Target, a CBS domain-containing protein from Actinomycetota: MRIREILQTKGSAVITITPDASVRDLVVLLKEHNLGAVVVSTDGAALDGIVSERDIVRALAVDAAVLSASVSDVMTAGVRTCQLNDSVESLMSTMTDHRIRHLPVVDDDGNLSGIISIGDVVKSTITQLEFERDQLQGYVSG

Starting minibinder: SSSSDEEDEIKSLTKELQAALAKMEALADSDDDDEDADDAFFFNFNKAYKLLKRLIKLSPDAGGFLKAFKALWNRHYQ

Backbone model:
């Protein structure tokens, strides 16, 4: 199973925020779209960074005034990416080994194609196990 | 023979899987800000996943463990 298949199931909209937006604007965006993280991009195609709800919570624990700060002040720059044709199992290992909860997805041209979460990956993995069980064993309620 | 070896493998995998699931259960209600508990949960999650993948091919009883595995993930990740 490949990352492109997860994104097809999840939907195709790529929601981004600019680096100079406020953290308050970011909180509104995350709530509005029910997101755990969002890609930071100047123009919707460039990958400037990533920022998560968890990043905001940790920043607030240090300084409550962070809501007025810029997204660039709290984002993680220089982030790892994955590609549409990457294996789900390989990505699950990478995300758990490096404590990565969200990862931007790029196409073969390097263009932003989406964002994947550890929840998306695990859900896909469990669904695959359920499918394999049903195909191999012929499920019988016992 | 081959049937006896398969039964021994199923028994060993089942025992290891039950242990990994028990560790996940002990950690599932931990605060997700506790990075050490979260790491331990995912370590046992990955172990349980690999065991389940092998066990599903060998035993119909693996369906019950898969249900428990899914429930523990959902309880932790909410």
């Amino acid at each position: 199973m490949r990352i492109r298949e997860i994104l097809q199931t999840k939907g195709s909209a790529v929601i981004t925020i600019t680096p100079d937006a406020s953290v308050r604007d970011l909180v509104v965006l995350l709530k509005e779209h029910n997101l755990g993280a969002v890609v930071v991009s100047t123009d919707g195609a460039a990958l400037d960074g990533i920022v998560s709800e968890r990043d905001i919570v940790r920043a607030l624990a240090v300084d409550a005034a962070v809501l007025s700060a810029s997204v660039s002040d709290v984002m993680t720059a220089g982030v790892r990416t994955c590609q549409l044709n990457d294996s789900v199992e390989s990505l699950m290992s990478t995300m758990t080994d490096h404590r990565i909860r969200h990862l931007p997805v790029v196409d073969d041209d390097g263009n932003l194609s989406g964002i994947i979460s550890i929840g998306d990956v695990v859900k896909s993995t469990i669904t695959q196990l359920e499918f394999e069980r049903d195909q191999l064993q012929g499920y019988v309620s016992g | 023979s081959s049937s006896s070896d398969e039964e021994d493998e199923i028994k060993s995998l089942t025992k290891e899987l039950q242990a990994a699931l028990a560790k996940m259960e002990a950690l599932a209600d931990s605060d997700d800000d506790d990075e050490d508990a979260d790491d331990a949960f995912f370590f046992n999650f990955n172990k349980a996943y690999k065991l389940l993948k092998r066990l599903i091919k060998l035993s119909p009883d693996a369906g019950g463990f898969l249900k428990a595995f899914k429930a523990l993930w959902n309880r932790h990740y909410q």

All structures and binding effects here were predicted by computation, and none was measured.

When I56T was introduced into the starting binder, predicted binding was weakened. On the binder's second helix, I56 had rested against target L129 and R133, and threonine kept only R133. The smaller, more polar side chain probably covered the leucine less well, and the starting design remained the parent.

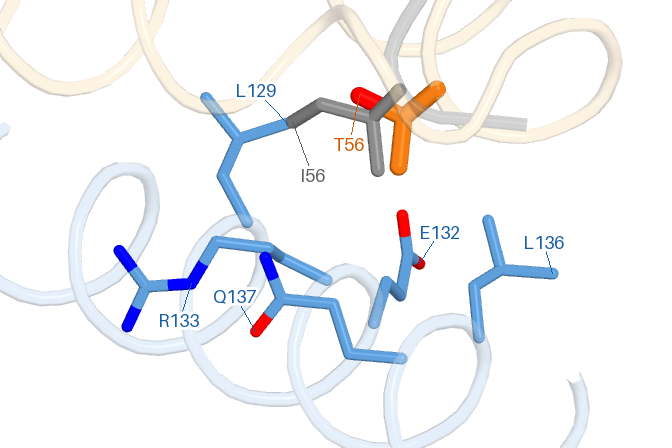
I56T beside target L129, E132, R133, L136 and Q137, with the old side chain in gray, the new one in orange and target residues in blue. In every panel, a dashed line is a polar contact in that particular model; the text counts only contacts that most of the models share.

Predicted binding under F42L was preserved. F42, earlier in the same helix, had lain against target T96 and I118, whereas leucine only grazed T96. That lost packing apparently mattered little, but with no gain the mutation was not kept.

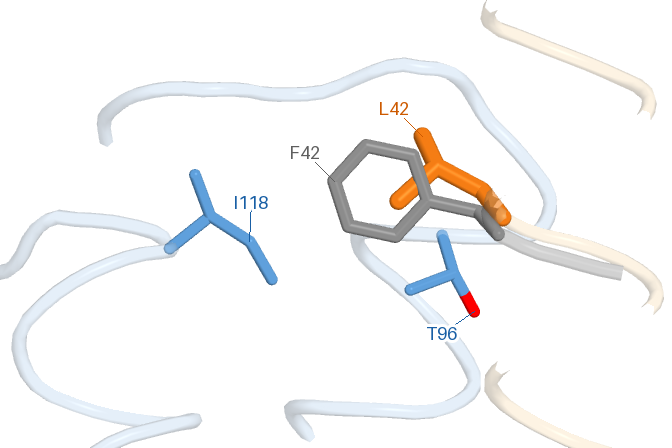
F42L with target T96 and I118.

As for Y49K, the binder was predicted to bind worse. Y49, on the second helix, had hydrogen-bonded to target E89 and nestled against E89, M92, T125 and L129. Lysine retained only T125 and formed no salt bridge with E89 despite its charge. The site seemed to suit a broad ring with a polar tip, so tyrosine stayed.

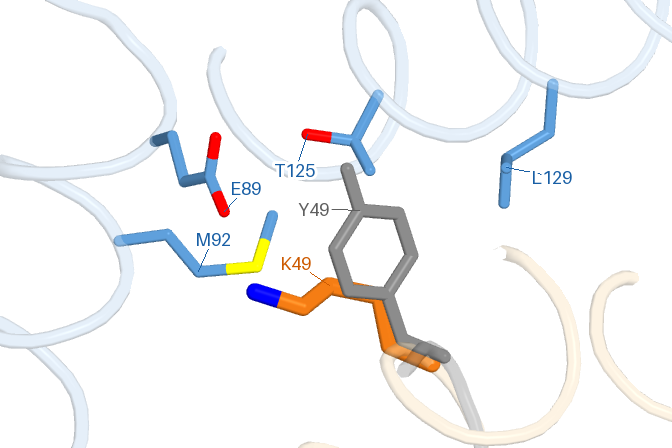
Y49K with target E89, M92, T125 and L129.

With F45H in place, the parent was matched in predicted binding. F45, a turn before Y49, had touched target M92 and V122. Histidine kept V122, lost M92 and hydrogen-bonded to target T125, while binder F42 shifted from target T96 toward M95 and V121. The polar contact may have offset the lost packing, and the parent was unchanged.

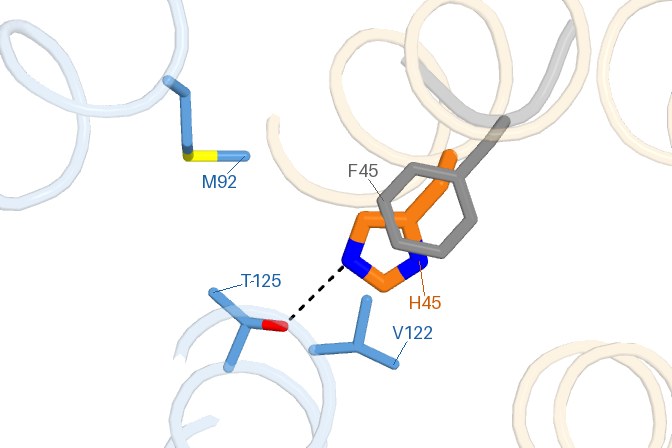
F45H with target M92, V122 and T125.

Next to the parent, the D38E variant was predicted to bind better. D38, early in the second helix, already had a salt bridge with target R101. Glutamate kept it and also lay against the arginine, probably helped by its extra methylene. Binder E35 gained a backbone hydrogen bond to R101 and contact with target R54, and binder N46 met target M92, although I56 lost target R133. This variant became the parent.

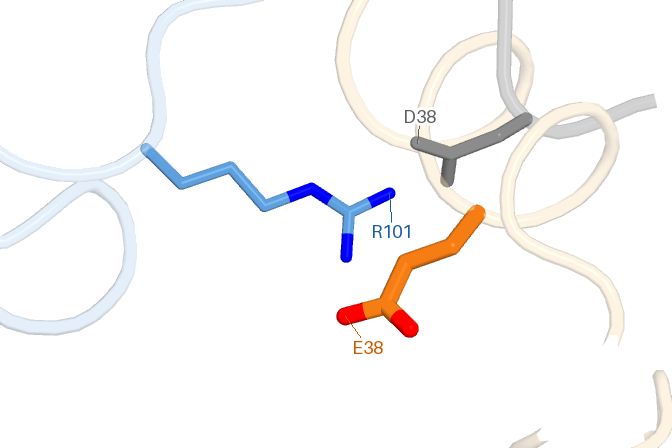
D38E with target R101.

When K67E was added, predicted binding was essentially unchanged. K67, on the binder's third helix, had no lasting contact with the target. Glutamate formed a salt bridge with target R133 but also sat near the like-charged target E130, and the two effects may have cancelled. Elsewhere, binder D32 and D33 replaced E35 as partners of target R54 and R58. The mutation was not carried forward.

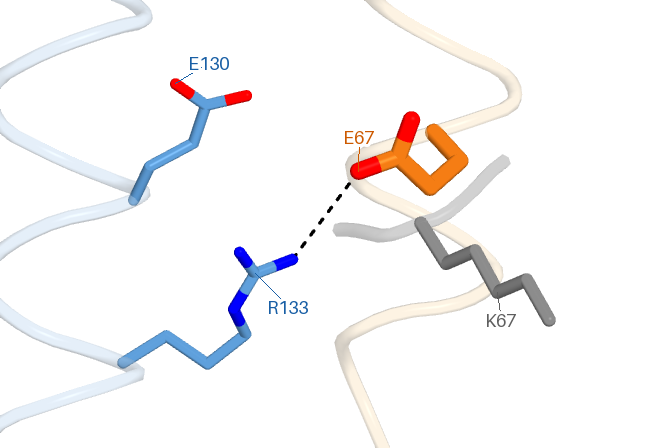
K67E with target E130 and R133.

Modelled binding under K50L held steady. K50, on the second helix, had hydrogen-bonded to target S93, while leucine made no persistent contact. The binder's acidic residues also traded arginine partners, and I56 regained target R133. The bond to S93 appeared dispensable, though lysine stayed in the parent.

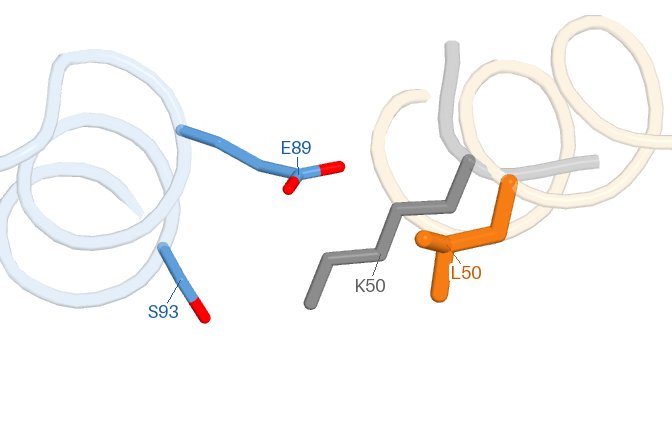
K50L with target E89 and S93.

As for F43M, the binder was expected to bind about as well as before. F43, on the second helix, had only brushed target T96 and D97, and methionine had no stable contact, which suggested that the ring contributed little. Binder D32 and D33 again took over target R54 and R58 from E35. Methionine was not kept.

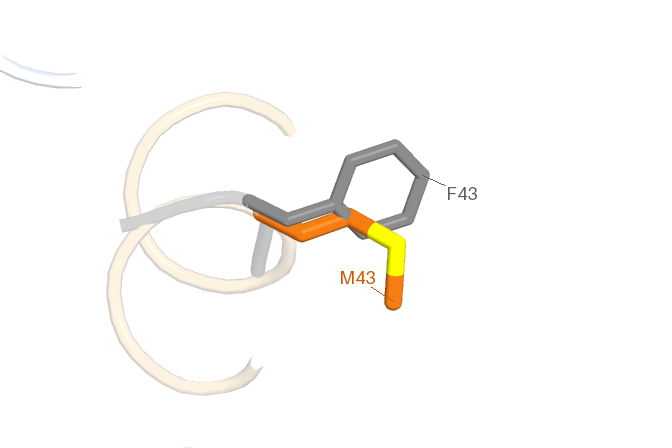
F43M, with the old binder superposed on the new pose and no target residue near enough to draw.

With F43A at the same position, the parent was outperformed in predicted binding. Alanine also gave up the faint contact with target T96 and D97, and D32 and D33 paired with target R54 and R58. Since F43M had shown a similar rearrangement without benefit, these contacts did not explain the gain. Alanine favors helices, and removing bulk may have let the second helix settle better. The design carrying D38E and F43A became the parent.

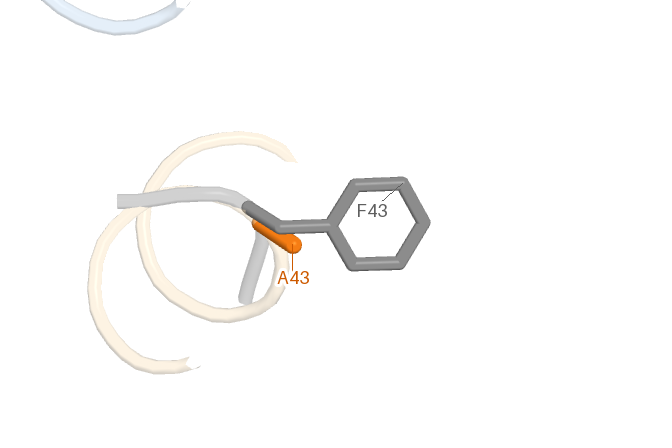
F43A, with the old binder overlaid on the new pose and no target residue within drawing range.

Compared with this parent, the W73Y variant bound equally well in the prediction. W73, on the third helix, had covered target I118 and V122, and tyrosine covered V122 and I126 instead, apparently an even trade on this hydrophobic surface. Target R54 and R58 switched back from binder D32 and D33 to E35. Tryptophan was retained.

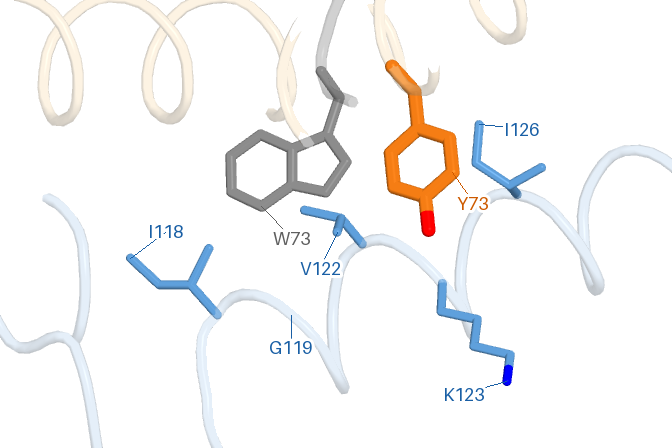
W73Y with target I118, G119, V122, K123 and I126.

When N46F was introduced, computed binding was weakened. N46, in the middle of the second helix, had hydrogen-bonded to target T96. Phenylalanine lost that bond and pressed against target M92, I118, V121 and V122, while the D32 and D33 salt bridges to R54 and R58 disappeared. The added hydrophobic contact did not pay off, perhaps because the ring crowded a spot suited to a small polar residue. The variant was dropped.

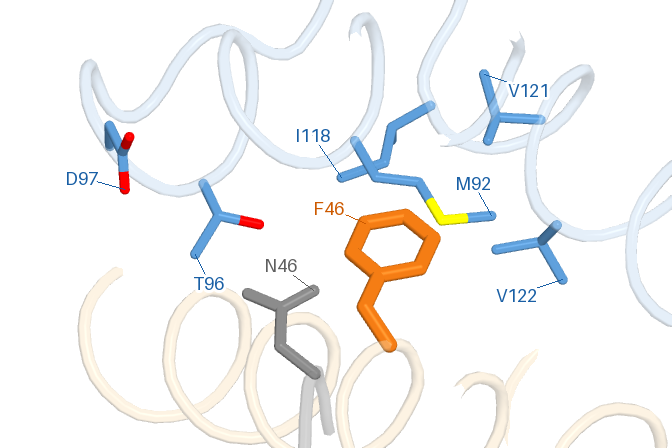
N46F with target M92, T96, D97, I118, V121 and V122.

Predicted binding under K50R was maintained. In this parent, K50 no longer had a steady target contact, and arginine found none either. Together with K50L, this suggested a tolerant position, and the parent stayed as it was.

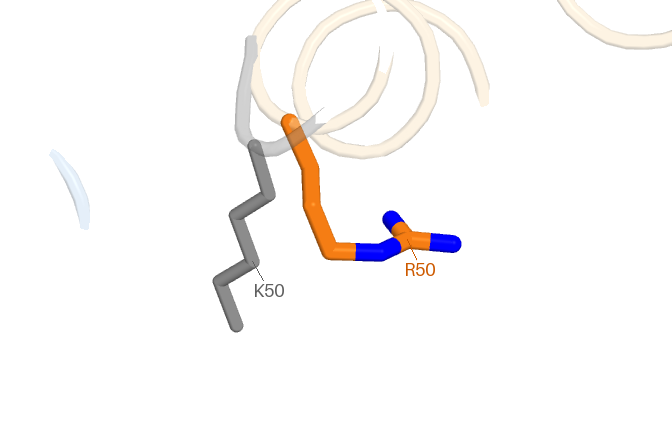
K50R, with no target residue close enough to show.

As for K67E, now tried with F43A present, the binder was predicted to bind about as before. Glutamate again made a salt bridge to target R133 where lysine had made no lasting contact, this time without the close approach to E130. Repulsion was therefore unlikely to be the whole reason for the earlier tie, and the bridge itself was probably worth little. It was again left out.

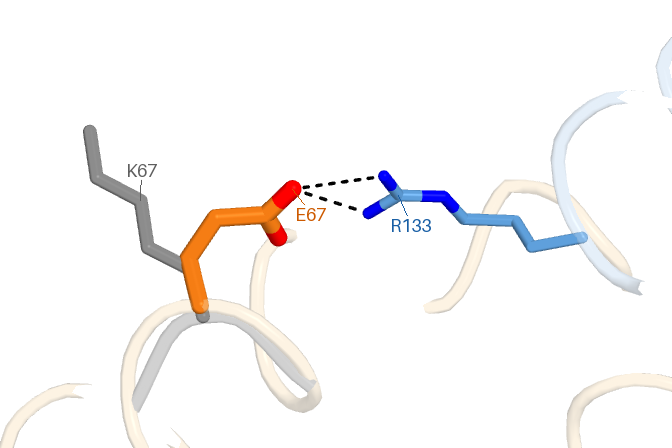
K67E with target R133.

With K57P, the variant was level with the parent in predicted binding. At the end of the second helix, both lysine and proline only skimmed target L136, although binder P60 lost its backbone hydrogen bond to target Q137. Proline usually disrupts helices, and may have been tolerated because this one was already ending. It was not adopted.

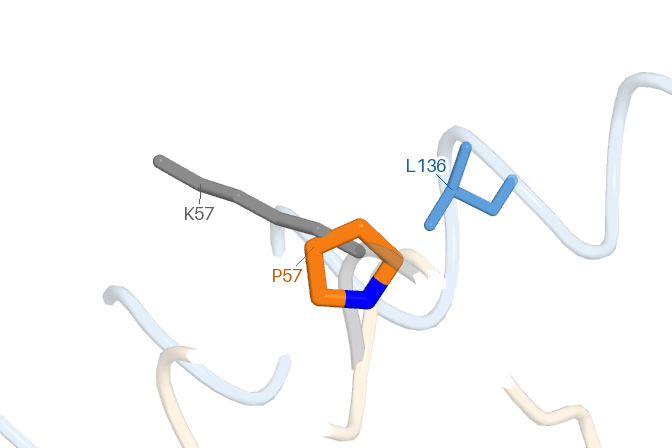
K57P with target L136.

Next to the parent, the N46Y variant was predicted to bind far worse. Tyrosine lay against target M92 and S93 and, like phenylalanine, gave up the hydrogen bond to T96. The D32 and D33 bridges to target R54 and R58 also went, though W73Y had lost them harmlessly. Both aromatic replacements thus pointed to a need for a compact hydrogen-bonding side chain, and N46 stayed.

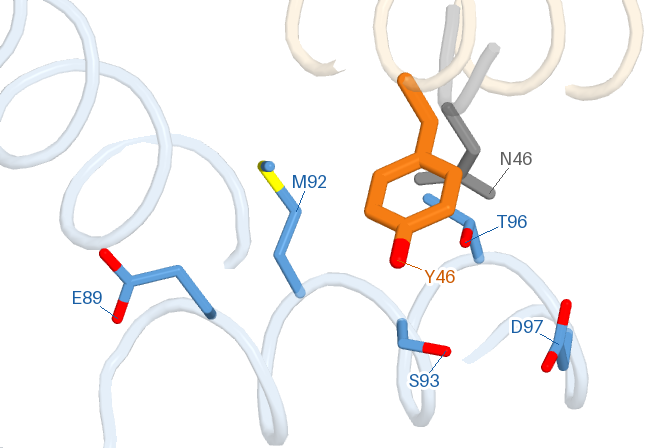
N46Y with target E89, M92, S93, T96 and D97.

When W73F was introduced, predicted binding was reduced. Phenylalanine kept the tryptophan's contacts with target I118 and V122 and added G119, so the contacts did not account for the loss. Since tyrosine had been tolerated, a larger aromatic side chain with a polar group may suit this site. The parent was retained.

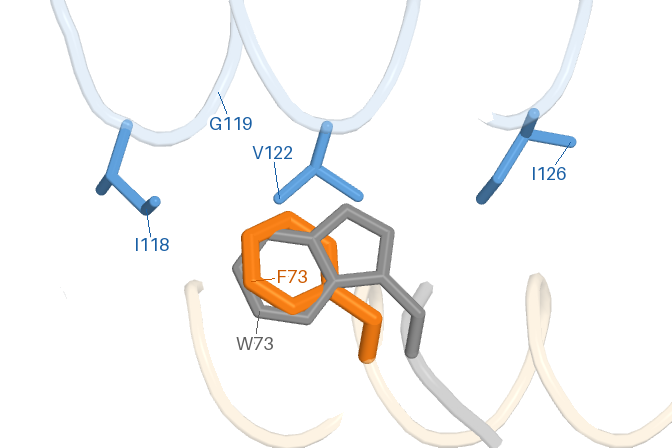
W73F with target I118, G119, V122 and I126.

Modelled binding under L66K was severely impaired. L66, on the third helix, had leaned on target L129 and E130. Lysine left L129, lay along I126 and E130, and formed a salt bridge with E130. Binder Y49 also lost its hydrogen bond to target E89, and E35 its bridge to target R99. The new ion pair probably could not make up for uncovering L129 and disturbing the wider interface, and the mutation was discarded.

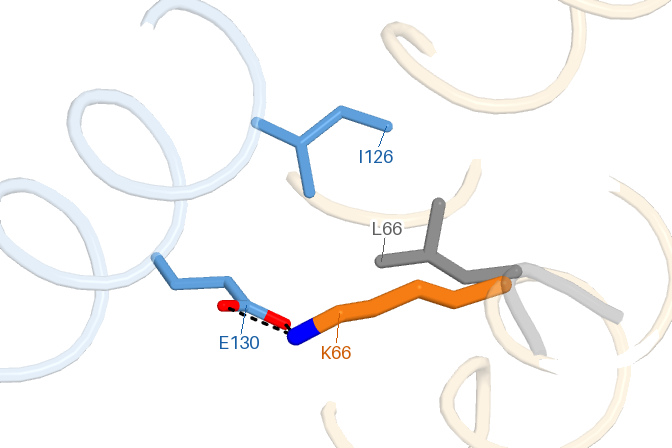
L66K with target I126 and E130, the old binder superposed on the new pose.

The best design carried D38E and F43A. It was predicted to bind far better than the start, with a confidently modelled interface.

Final sequence: SSSSDEEDEIKSLTKELQAALAKMEALADSDDDDEDAEDAFFANFNKAYKLLKRLIKLSPDAGGFLKAFKALWNRHYQ

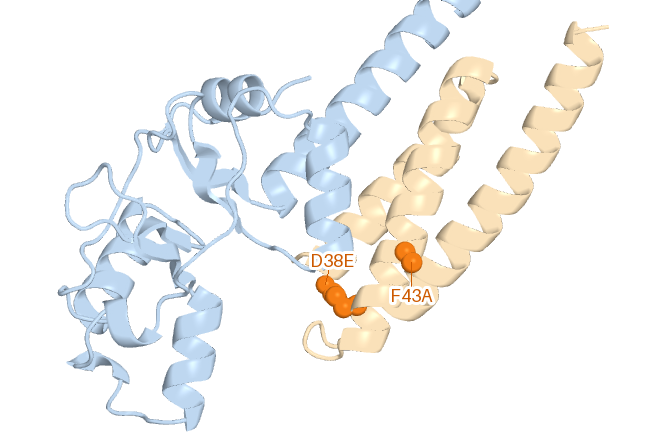
The final complex, with the target in pale blue, the binder in pale orange and the side chains that differ from the start as orange spheres.

Overall, the predictions favored a binder that covered the target's hydrophobic surface at M92, I118, V122, I126 and L129. Binder Y49, which also hydrogen-bonded to target E89, and the aliphatic I56 and L66 near target L129 were the residues to preserve there. Position 73 suited tryptophan or tyrosine, while 42 tolerated leucine and 45 histidine. Position 46 favored the small, polar asparagine facing target T96, and 43 did best as alanine.

Target R54, R58, R99 and R101 were met by the binder's acidic D32, D33, E35, E38 and D39, with glutamate preferred over aspartate at 38. Binder K53 and K70 paired with target E89 and E130, though neither was varied, and the mutations at 50, 57 and 67 made little difference. The predictions argued against lysine at 49 or 66, threonine at 56, aromatic rings at 46 and phenylalanine at 73, and against counting on a new salt bridge to replace hydrophobic packing.